# Substitutions in a minibinder against a TetR/AcrR family protein

The target is a TetR/AcrR family transcriptional regulator from Microbispora fusca, possibly just its C-terminal ligand-binding domain. Its binding site is a largely helical surface, flanked by an N-terminal loop, that mixes nonpolar and charged side chains.

Target sequence: MQAPELTFAVPDTGSLRGDLVELAKQIHRLLSDPANRRVITTVVSALPDRPATAEAAGRFFADRLGREQVVFDRAHARGELADAADSEMILDLLGGNLWFRTLVRAKSADDTYLERLVDTVLTGVAR

Starting binder, 93 residues: SDDTEDGMTTAEVIEFYNNVMPLLRKQYNSPKASEEEKAHAKWLIEVLQELFALYQKALAEGDKKAIRKYKSALIDQLIMSALKVNFEFKLNN

Structure prediction before any mutation:
Amino acid sequence: MQAPELTFAVPDTGSLRGDLVELAKQIHRLLSDPANRRVITTVVSALPDRPATAEAAGRFFADRLGREQVVFDRAHARGELADAADSEMILDLLGGNLWFRTLVRAKSADDTYLERLVDTVLTGVAR
Amino acid sequence: SDDTEDGMTTAEVIEFYNNVMPLLRKQYNSPKASEEEKAHAKWLIEVLQELFALYQKALAEGDKKAIRKYKSALIDQLIMSALKVNFEFKLNN
Repeated sequence: MQAPELTFAVPDTGSLRGDLVELAKQIHRLLSDPANRRVITTVVSALPDRPATAEAAGRFFADRLGREQVVFDRAHARGELADAADSEMILDLLGGNLWFRTLVRAKSADDTYLERLVDTVLTGVAR
Repeated sequence: SDDTEDGMTTAEVIEFYNNVMPLLRKQYNSPKASEEEKAHAKWLIEVLQELFALYQKALAEGDKKAIRKYKSALIDQLIMSALKVNFEFKLNN
């Protein structure tokens, strides 16, 4: 039996900046829960020894990226993003930064930090 | 030796299971979860419970081949369940 399909709420605030701030808040909320952090840390440490599982994890994240692509397609249509294919880089920068800040540096990210993170990333990909 | 072949000791696997299962149960019991999300969480819980029971039985019997088989399957399923509960399910909040 195929596992039931799941959906993740994709923000639609009317701007790329607003959408990315909401995505960053979602990521931060997940990483702020110690139970989630414990599990993610275990996954990250286990994957190097399990290449077939790492490949499956990669497919999992590629599928999730596909579901969030609409944010970037809309931004491109509005003229806010020159290349909608930058979605993977942008999401990796947001997720990677928050993962590192939370799990490695043991720091929280308030709304001011999240907005600055998004603004920094958008400066790099601005049209 | 056998205890670390998969990069995780028996104790680490049991701890991983005990950390993932509460997250799945929280998703299953969430008033905010859709019927689809509840069904998926229930399915993952049931699969993991079965694998864990098989692993525990293999440990109790000292069946090294079964231990290796079910430990590997359990770790793989725990990893994929952890990804789903962290990155696909809307957690209660």

All structures and outcomes here are computed, so they are plausible predictions that no measurement has confirmed.

Binder helix 1 lies against target V39, T42 and V43, helix 2 meets the N-terminal loop, and helix 3 runs from target R50 to F60 and R64. Each mutant is made from and compared with the reference, the best design so far. Substitutions always belong to the binder.

## L23D/E37L/F87Q/E88K

Problem: Suppose L23D/E37L/F87Q/E88K is introduced. What happens to binding?

Solution: It is predicted to weaken sharply. Binder D23 loses target A35 and V39, L37 loses target L6, and Q87 gives up target I40 and F61. Binder K88 forfeits the salt bridge to target R67, and the pose shifts. Putting polar groups on nonpolar surfaces probably contributes.

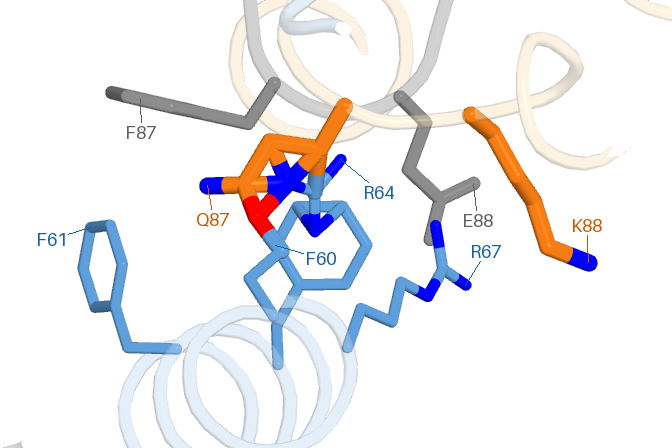
F87Q/E88K near target F60, F61, R64 and R67, with the old binder overlaid on the new pose (old side chains gray, new orange, target blue). These views use one predicted model apiece and draw its polar contacts as dashes; the description keeps to bonds found in a majority of the models.

## L23G/E37K/K84R/L91T

Problem: Assume L23G/E37K/K84R/L91T is made. Is binding predicted to drop?

Solution: Yes, it is. Glycine has no side chain to cover target A35 and V39. Binder R84 keeps target F60 but approaches the like-charged target R67. Binder K37 retains target L6, while T91 only grazes the surface. Lost packing at binder position 23 is a plausible cause.

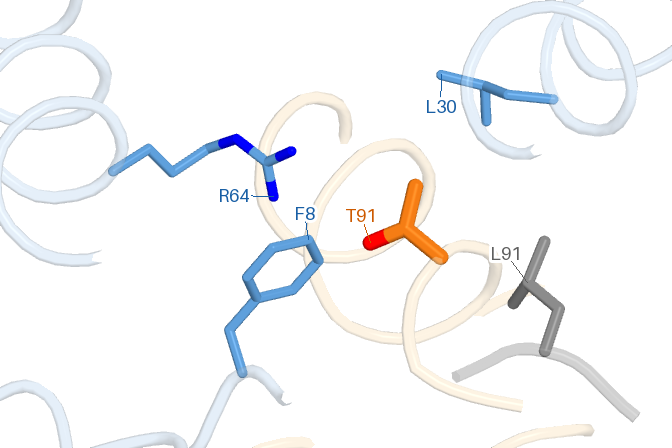
L91T near target F8, L30 and R64, with the old binder overlaid on the new pose.

## W43Y/E88Q

Problem: Is W43Y/E88Q expected to enhance or reduce affinity?

Solution: It is expected to enhance it, and becomes the reference. Binder Y43 keeps target A3 and adds M1. Neutral binder Q88 still rests on target L6 and F60, shedding both an attraction to target R67 and a repulsion from D63. Either substitution could be responsible.

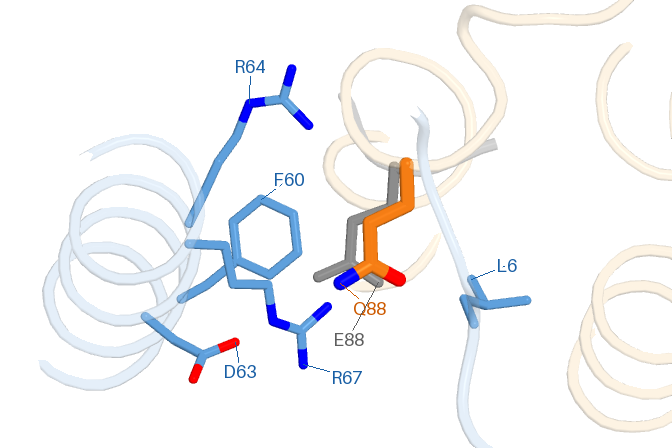
E88Q with target L6, F60, D63, R64 and R67.

## K26E/I75R/N86H/F89I

Problem: What does K26E/I75R/N86H/F89I do to the strength of the complex?

Solution: It greatly weakens the modelled complex, leaving no reliable pose. In the reference, binder K26 pairs with target D33 and I75 lies against target R50, so both replacements could bring like charges together. Packing by binder N86 on target N36 and I40, and by F89 on target L6, is also at stake.

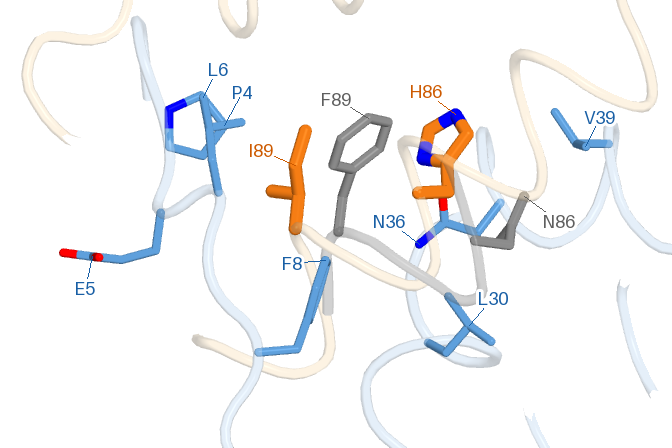
N86H/F89I near target L6, F8, L30, N36 and V39.

## K84R/L91F

Problem: Suppose the binder carries K84R/L91F. How does binding respond?

Solution: Probably with little change, so the reference stays. Binder R84 touches target F60 as lysine does. Binder F91 trades target F8 for A9, V10, P11, L23 and Q26, while binder F89 loses target L6. A wider footprint need not improve a design.

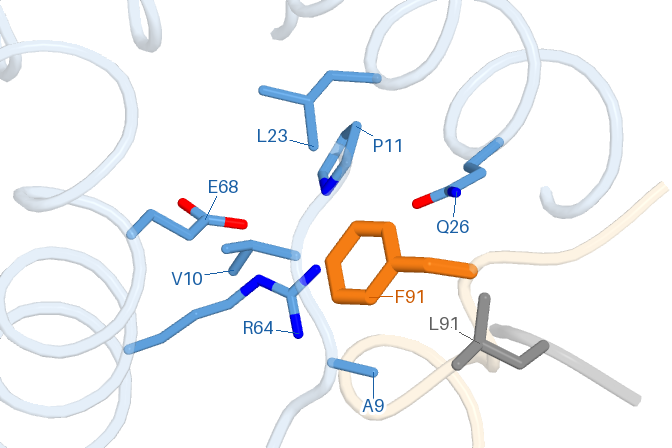
L91F near target A9, V10, P11, L23 and Q26, with the old binder overlaid on the new pose.

## E46Q/I75N/M80S/K90L

Problem: Assume E46Q/I75N/M80S/K90L is introduced. Does predicted binding fall?

Solution: Yes, steeply, and the binder cannot be placed with confidence. In the reference, binder I75 covers target R50, M80 covers target A56 and A57, and K90 meets target L30; E46 is peripheral. Smaller, polar residues at binder positions 75 and 80 may strip helix 3 of support.

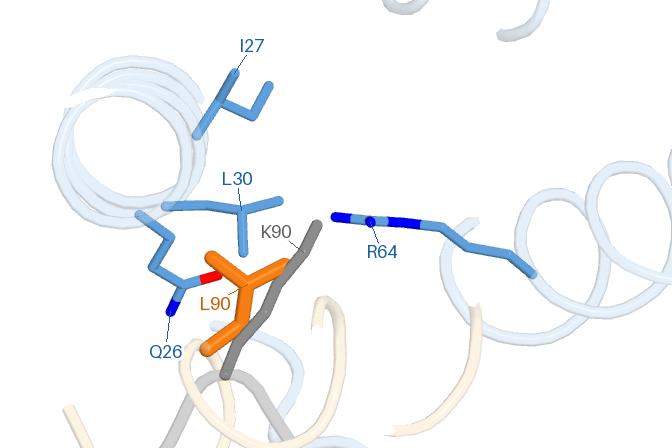
K90L near target Q26, I27, L30 and R64.

## V13A/N86L/Q88E/K90M

Problem: Should V13A/N86L/Q88E/K90M raise or lower affinity?

Solution: It is expected to raise it, and all four substitutions enter the reference. Binder L86 keeps target N36 and I40 and adds L30 and V39, a mostly nonpolar patch that plausibly suits leucine. Binder M90 stays on target L30, and A13 makes no lasting contact. Binder E88 regains target R67, along with the nearby like charge of D63.

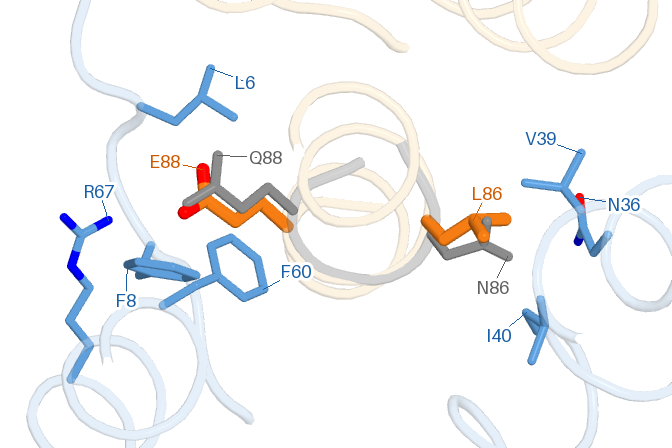
Q88E/N86L with target L6, F8, N36, V39, I40, F60 and R67.

## L23H/I79E/L83I/E88G

Problem: How does L23H/I79E/L83I/E88G affect the complex?

Solution: It is predicted to weaken it severely, with no dependable pose. Binder position 79 faces target L47 and T53, where a carboxylate may be costly to bury. The other substitutions alter binder L23 on target V39, L83 on target A57, F60 and F61, and E88 beside target R67. Glycine may also loosen helix 3.

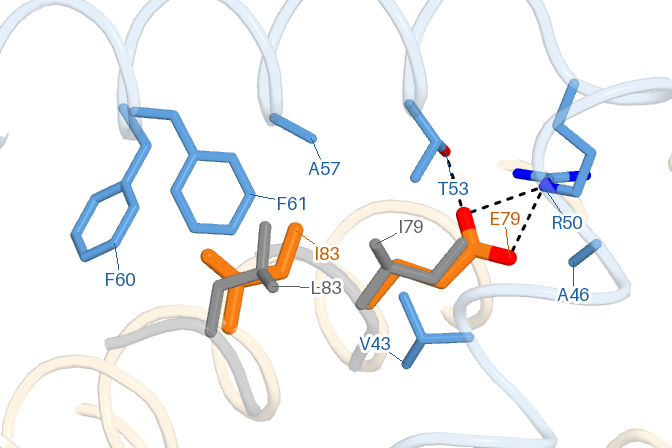
L83I/I79E near target V43, T53, A57, F60 and F61.

## F16S/E37K/Y43L/L91F

Problem: Suppose F16S/E37K/Y43L/L91F is made. What becomes of binding?

Solution: It likely becomes much weaker. Binder S16 only brushes target T42, where phenylalanine covers T42 and V43. Binder K37 and L43 both let go of the target's N-terminal loop, and F91 makes only glancing contact. Helices 1 and 2 appear to lose their footing together.

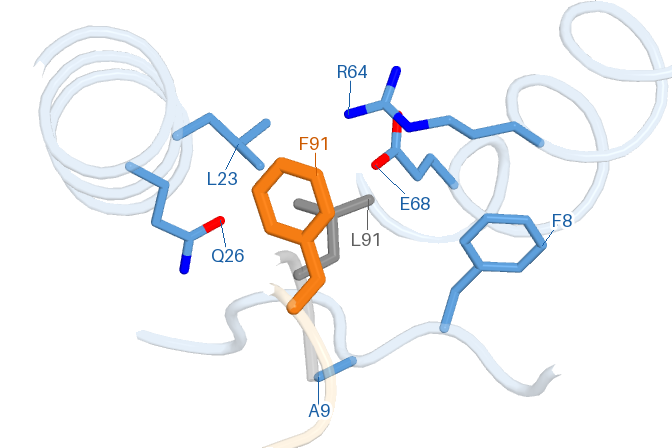
L91F near target F8, Q26, R64 and E68.

## H40Q/F87W

Problem: Assume H40Q/F87W is introduced. Is binding predicted to decline?

Solution: No, it is predicted to stay about level, and the reference is unchanged. Binder Q40 releases target A3, P4 and L6. Binder W87 sits on target F60 and R64 but leaves L30 and F61. Meanwhile, binder F89 gains target L30, and M90 gains target Q26 and I27. Gains and losses may cancel.

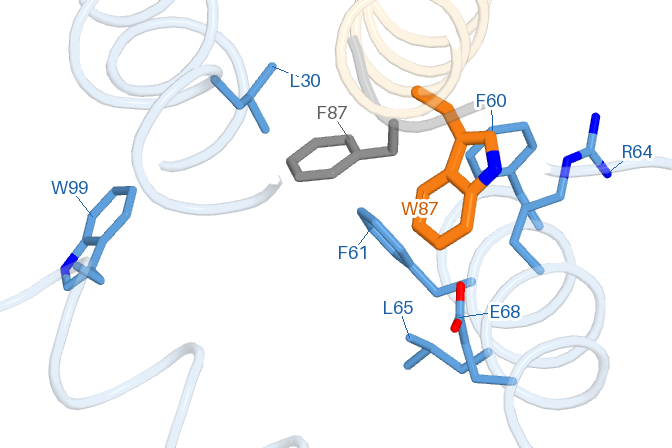
F87W with target L30, F60, F61 and R64.

## F16I/Y43W/E88Q/L91F

Problem: Is F16I/Y43W/E88Q/L91F expected to help or hurt affinity?

Solution: It is expected to hurt. Binder I16 exchanges target V43 for V39, which binder V20 and L23 both lose. Binder W43 drops target Q2, Q88 loses the bridge to target R67, and F91 adds target F8. Since E88Q also appears in an improved mutant, the rearranged helix 1 contacts are a likelier suspect.

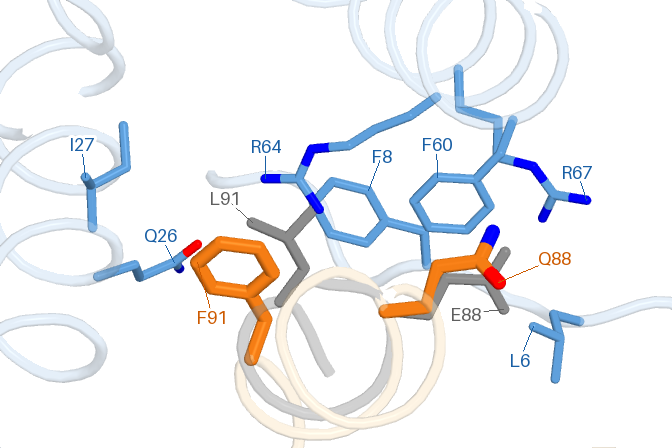
E88Q/L91F with target L6, F8, Q26, F60, R64 and R67.

## N19P/L23K/Y43F/F87W

Problem: What does N19P/L23K/Y43F/F87W do to binding strength?

Solution: It lowers predicted strength substantially. Binder P19 touches target V39, but proline tends to disrupt helices, and binder V20 loses that valine. Binder K23 swaps packing on target V39 for a hydrogen bond to N36, and F43 leaves the target's N-terminus. Binder W87 sits much as it does in H40Q/F87W, suggesting the trouble lies elsewhere.

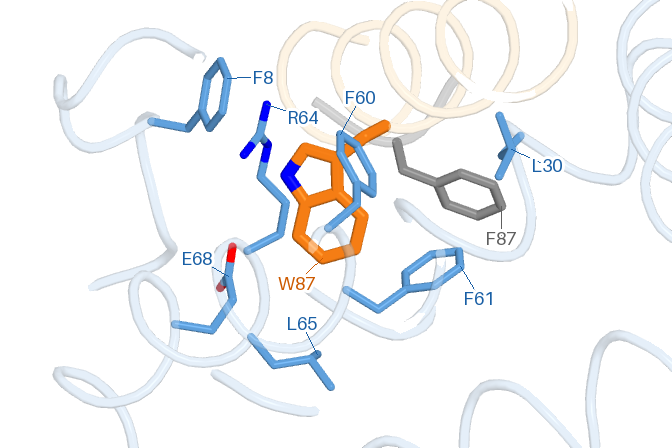
F87W with target F60, F61, R64 and L65.

## S72H/N92S

Problem: Suppose S72H/N92S is introduced. What happens to affinity?

Solution: Probably very little, and the reference stands. Binder H72 preserves the hydrogen bonds to target R50. Binder S92 still bonds to the backbone of target T7 and adds packing on T7 and F8. Both replacements seem able to do the same polar job.

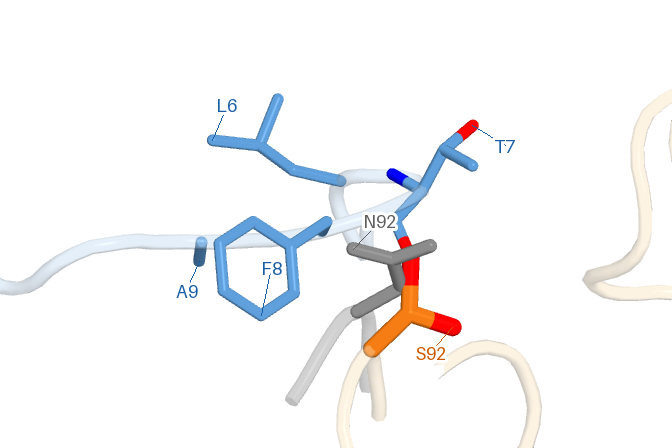
N92S with target L6, T7, F8 and A9.

## Y43W/I79M/M80L/N92L

Problem: Assume Y43W/I79M/M80L/N92L is made. Does modelled binding drop?

Solution: Yes. Binder M79 spreads onto target V43, A46 and R50, but L80 moves from target A56 and A57 to T53. Binder W43 loses the target's N-terminus, and L92 trades the hydrogen bond to target T7 for packing on F8. Methionine's extra reach apparently does not compensate.

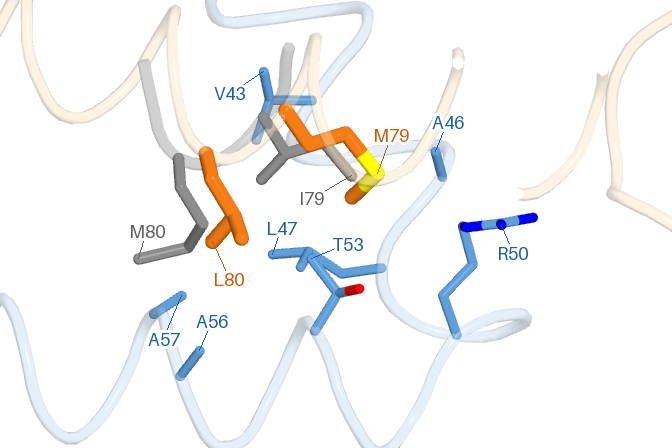
I79M/M80L with target V43, A46, L47, R50, T53, A56 and A57.

## D76F/L83F/K84E/E88K

Problem: Is D76F/L83F/K84E/E88K expected to enhance or reduce affinity?

Solution: It is expected to reduce it. Binder F76 cannot keep aspartate's salt bridge to target R50 or hydrogen bond to T53, and binder S72 also loses target R50. Binder K88 puts positive charge near target R67. These costs seem to outweigh binder F83 reaching target V43 and E84 pairing with target R64.

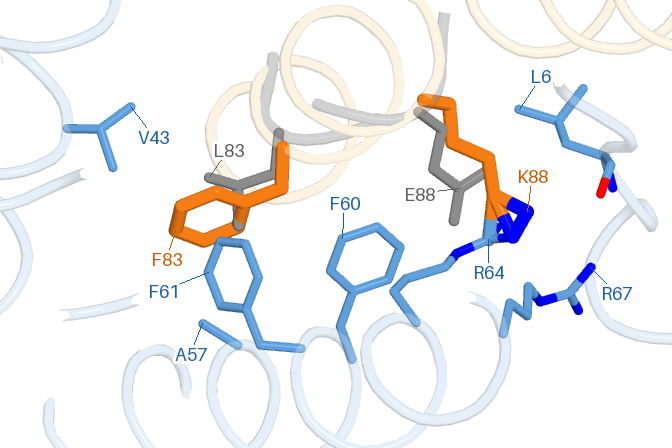
E88K/L83F with target V43, A57, F60, F61, R64 and R67.

## N19D/F87W/E88Q/L91K

Problem: What does N19D/F87W/E88Q/L91K do to the complex?

Solution: It is predicted to strengthen it, and becomes the reference. Binder D19 forms a salt bridge with target R38, while K91 pairs with target E68 and hydrogen-bonds to Q26. Binder W87 lies on target F8, F60 and R64, and Q88 keeps only target L6. The new charge pairs are a plausible explanation, though neither is tested alone.

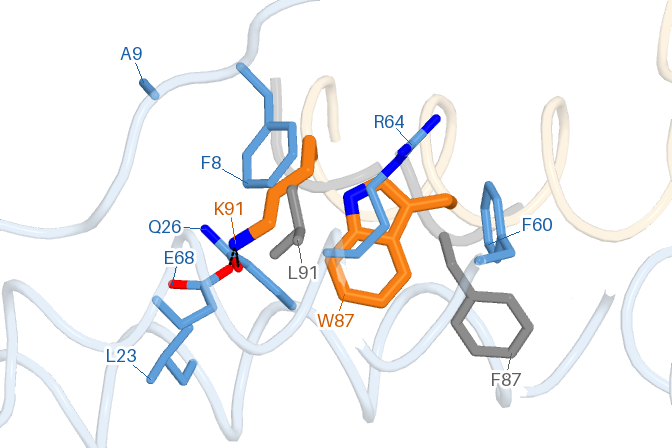
F87W/L91K with target F8, Q26, F60, R64 and E68.

## K26Y/M80W/M90L/K91Y

Problem: Suppose K26Y/M80W/M90L/K91Y is introduced. How does binding change?

Solution: It likely weakens a great deal. The tyrosines remove salt bridges to target D33 and E68, although binder Y91 still hydrogen-bonds to the latter. Binder W80 trades target A57 for F60, L90 keeps methionine's partners, and helix 2 loses contacts with the target's loop. The missing positive charges may matter.

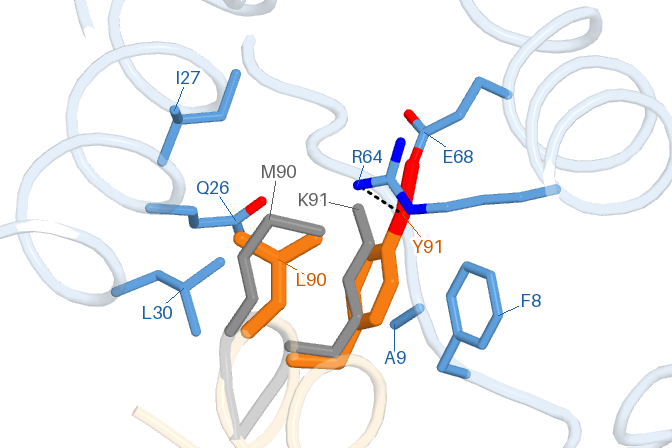
K91Y/M90L with target F8, Q26, I27, L30 and E68.

## Y43F/M80D/L83Y/F89Y

Problem: Assume Y43F/M80D/L83Y/F89Y is made. Is binding predicted to drop?

Solution: Yes, it is predicted to fall. Binder D80 leaves target A56 and A57, whose methyl groups offer a charge no partner, and F43 loses target A3. Binder Y83 adds target V43 and Y89 keeps target L30, apparently without offsetting the losses.

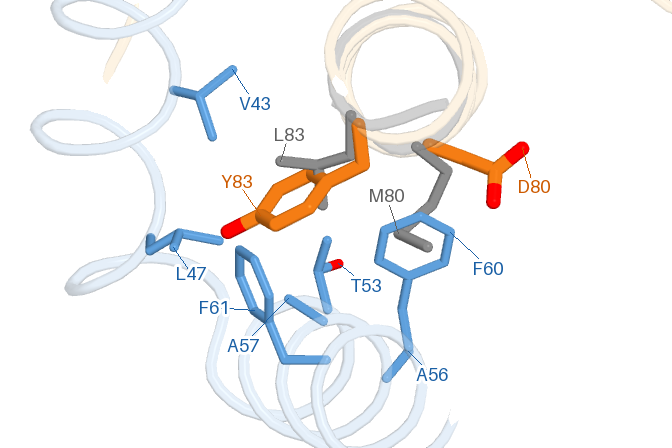
L83Y/M80D with target V43, A56, A57, F60 and F61.

## The best design and what the target wants

The best design carries V13A/N19D/W43Y/N86L/F87W/E88Q/K90M/L91K and is predicted to bind far better than the starting binder, with a confidently modelled interface.

Final sequence: SDDTEDGMTTAEAIEFYNDVMPLLRKQYNSPKASEEEKAHAKYLIEVLQELFALYQKALAEGDKKAIRKYKSALIDQLIMSALKVLWQFMKNN

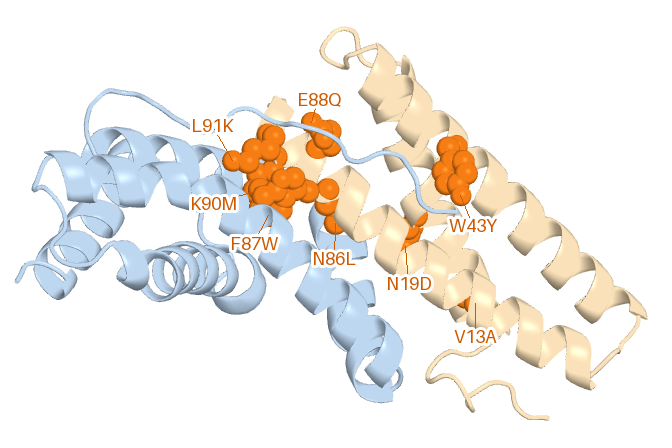
The final complex, with the target pale blue, the binder pale orange and side chains that differ from the start as orange spheres.

Because substitutions come in groups, preferences at single positions are inferences. The predictions favor a nonpolar core. On helix 1, binder F16, V20 and L23 cover target V39, T42 and V43. On helix 3, binder I75, I79, M80 and L83 follow the surface from target R50 to F61. Binder L86, F89 and M90 gather around target L30, with an aromatic residue at binder position 87 against target F60. On helix 2, tyrosine fares best at position 43, beside the target's N-terminus.

Around this core, they favor complementary charges: binder E15 and D19 for target R38, K26 for target D33, D76 for target R50, and K91 for target E68. Binder position 88 accepts glutamate or glutamine, and position 72 serine or histidine.

The predictions argue against small or charged replacements in the nonpolar core, proline within helix 1, lysine beside target R67, and giving up the bridges to target D33, R50 or E68 for aromatic bulk.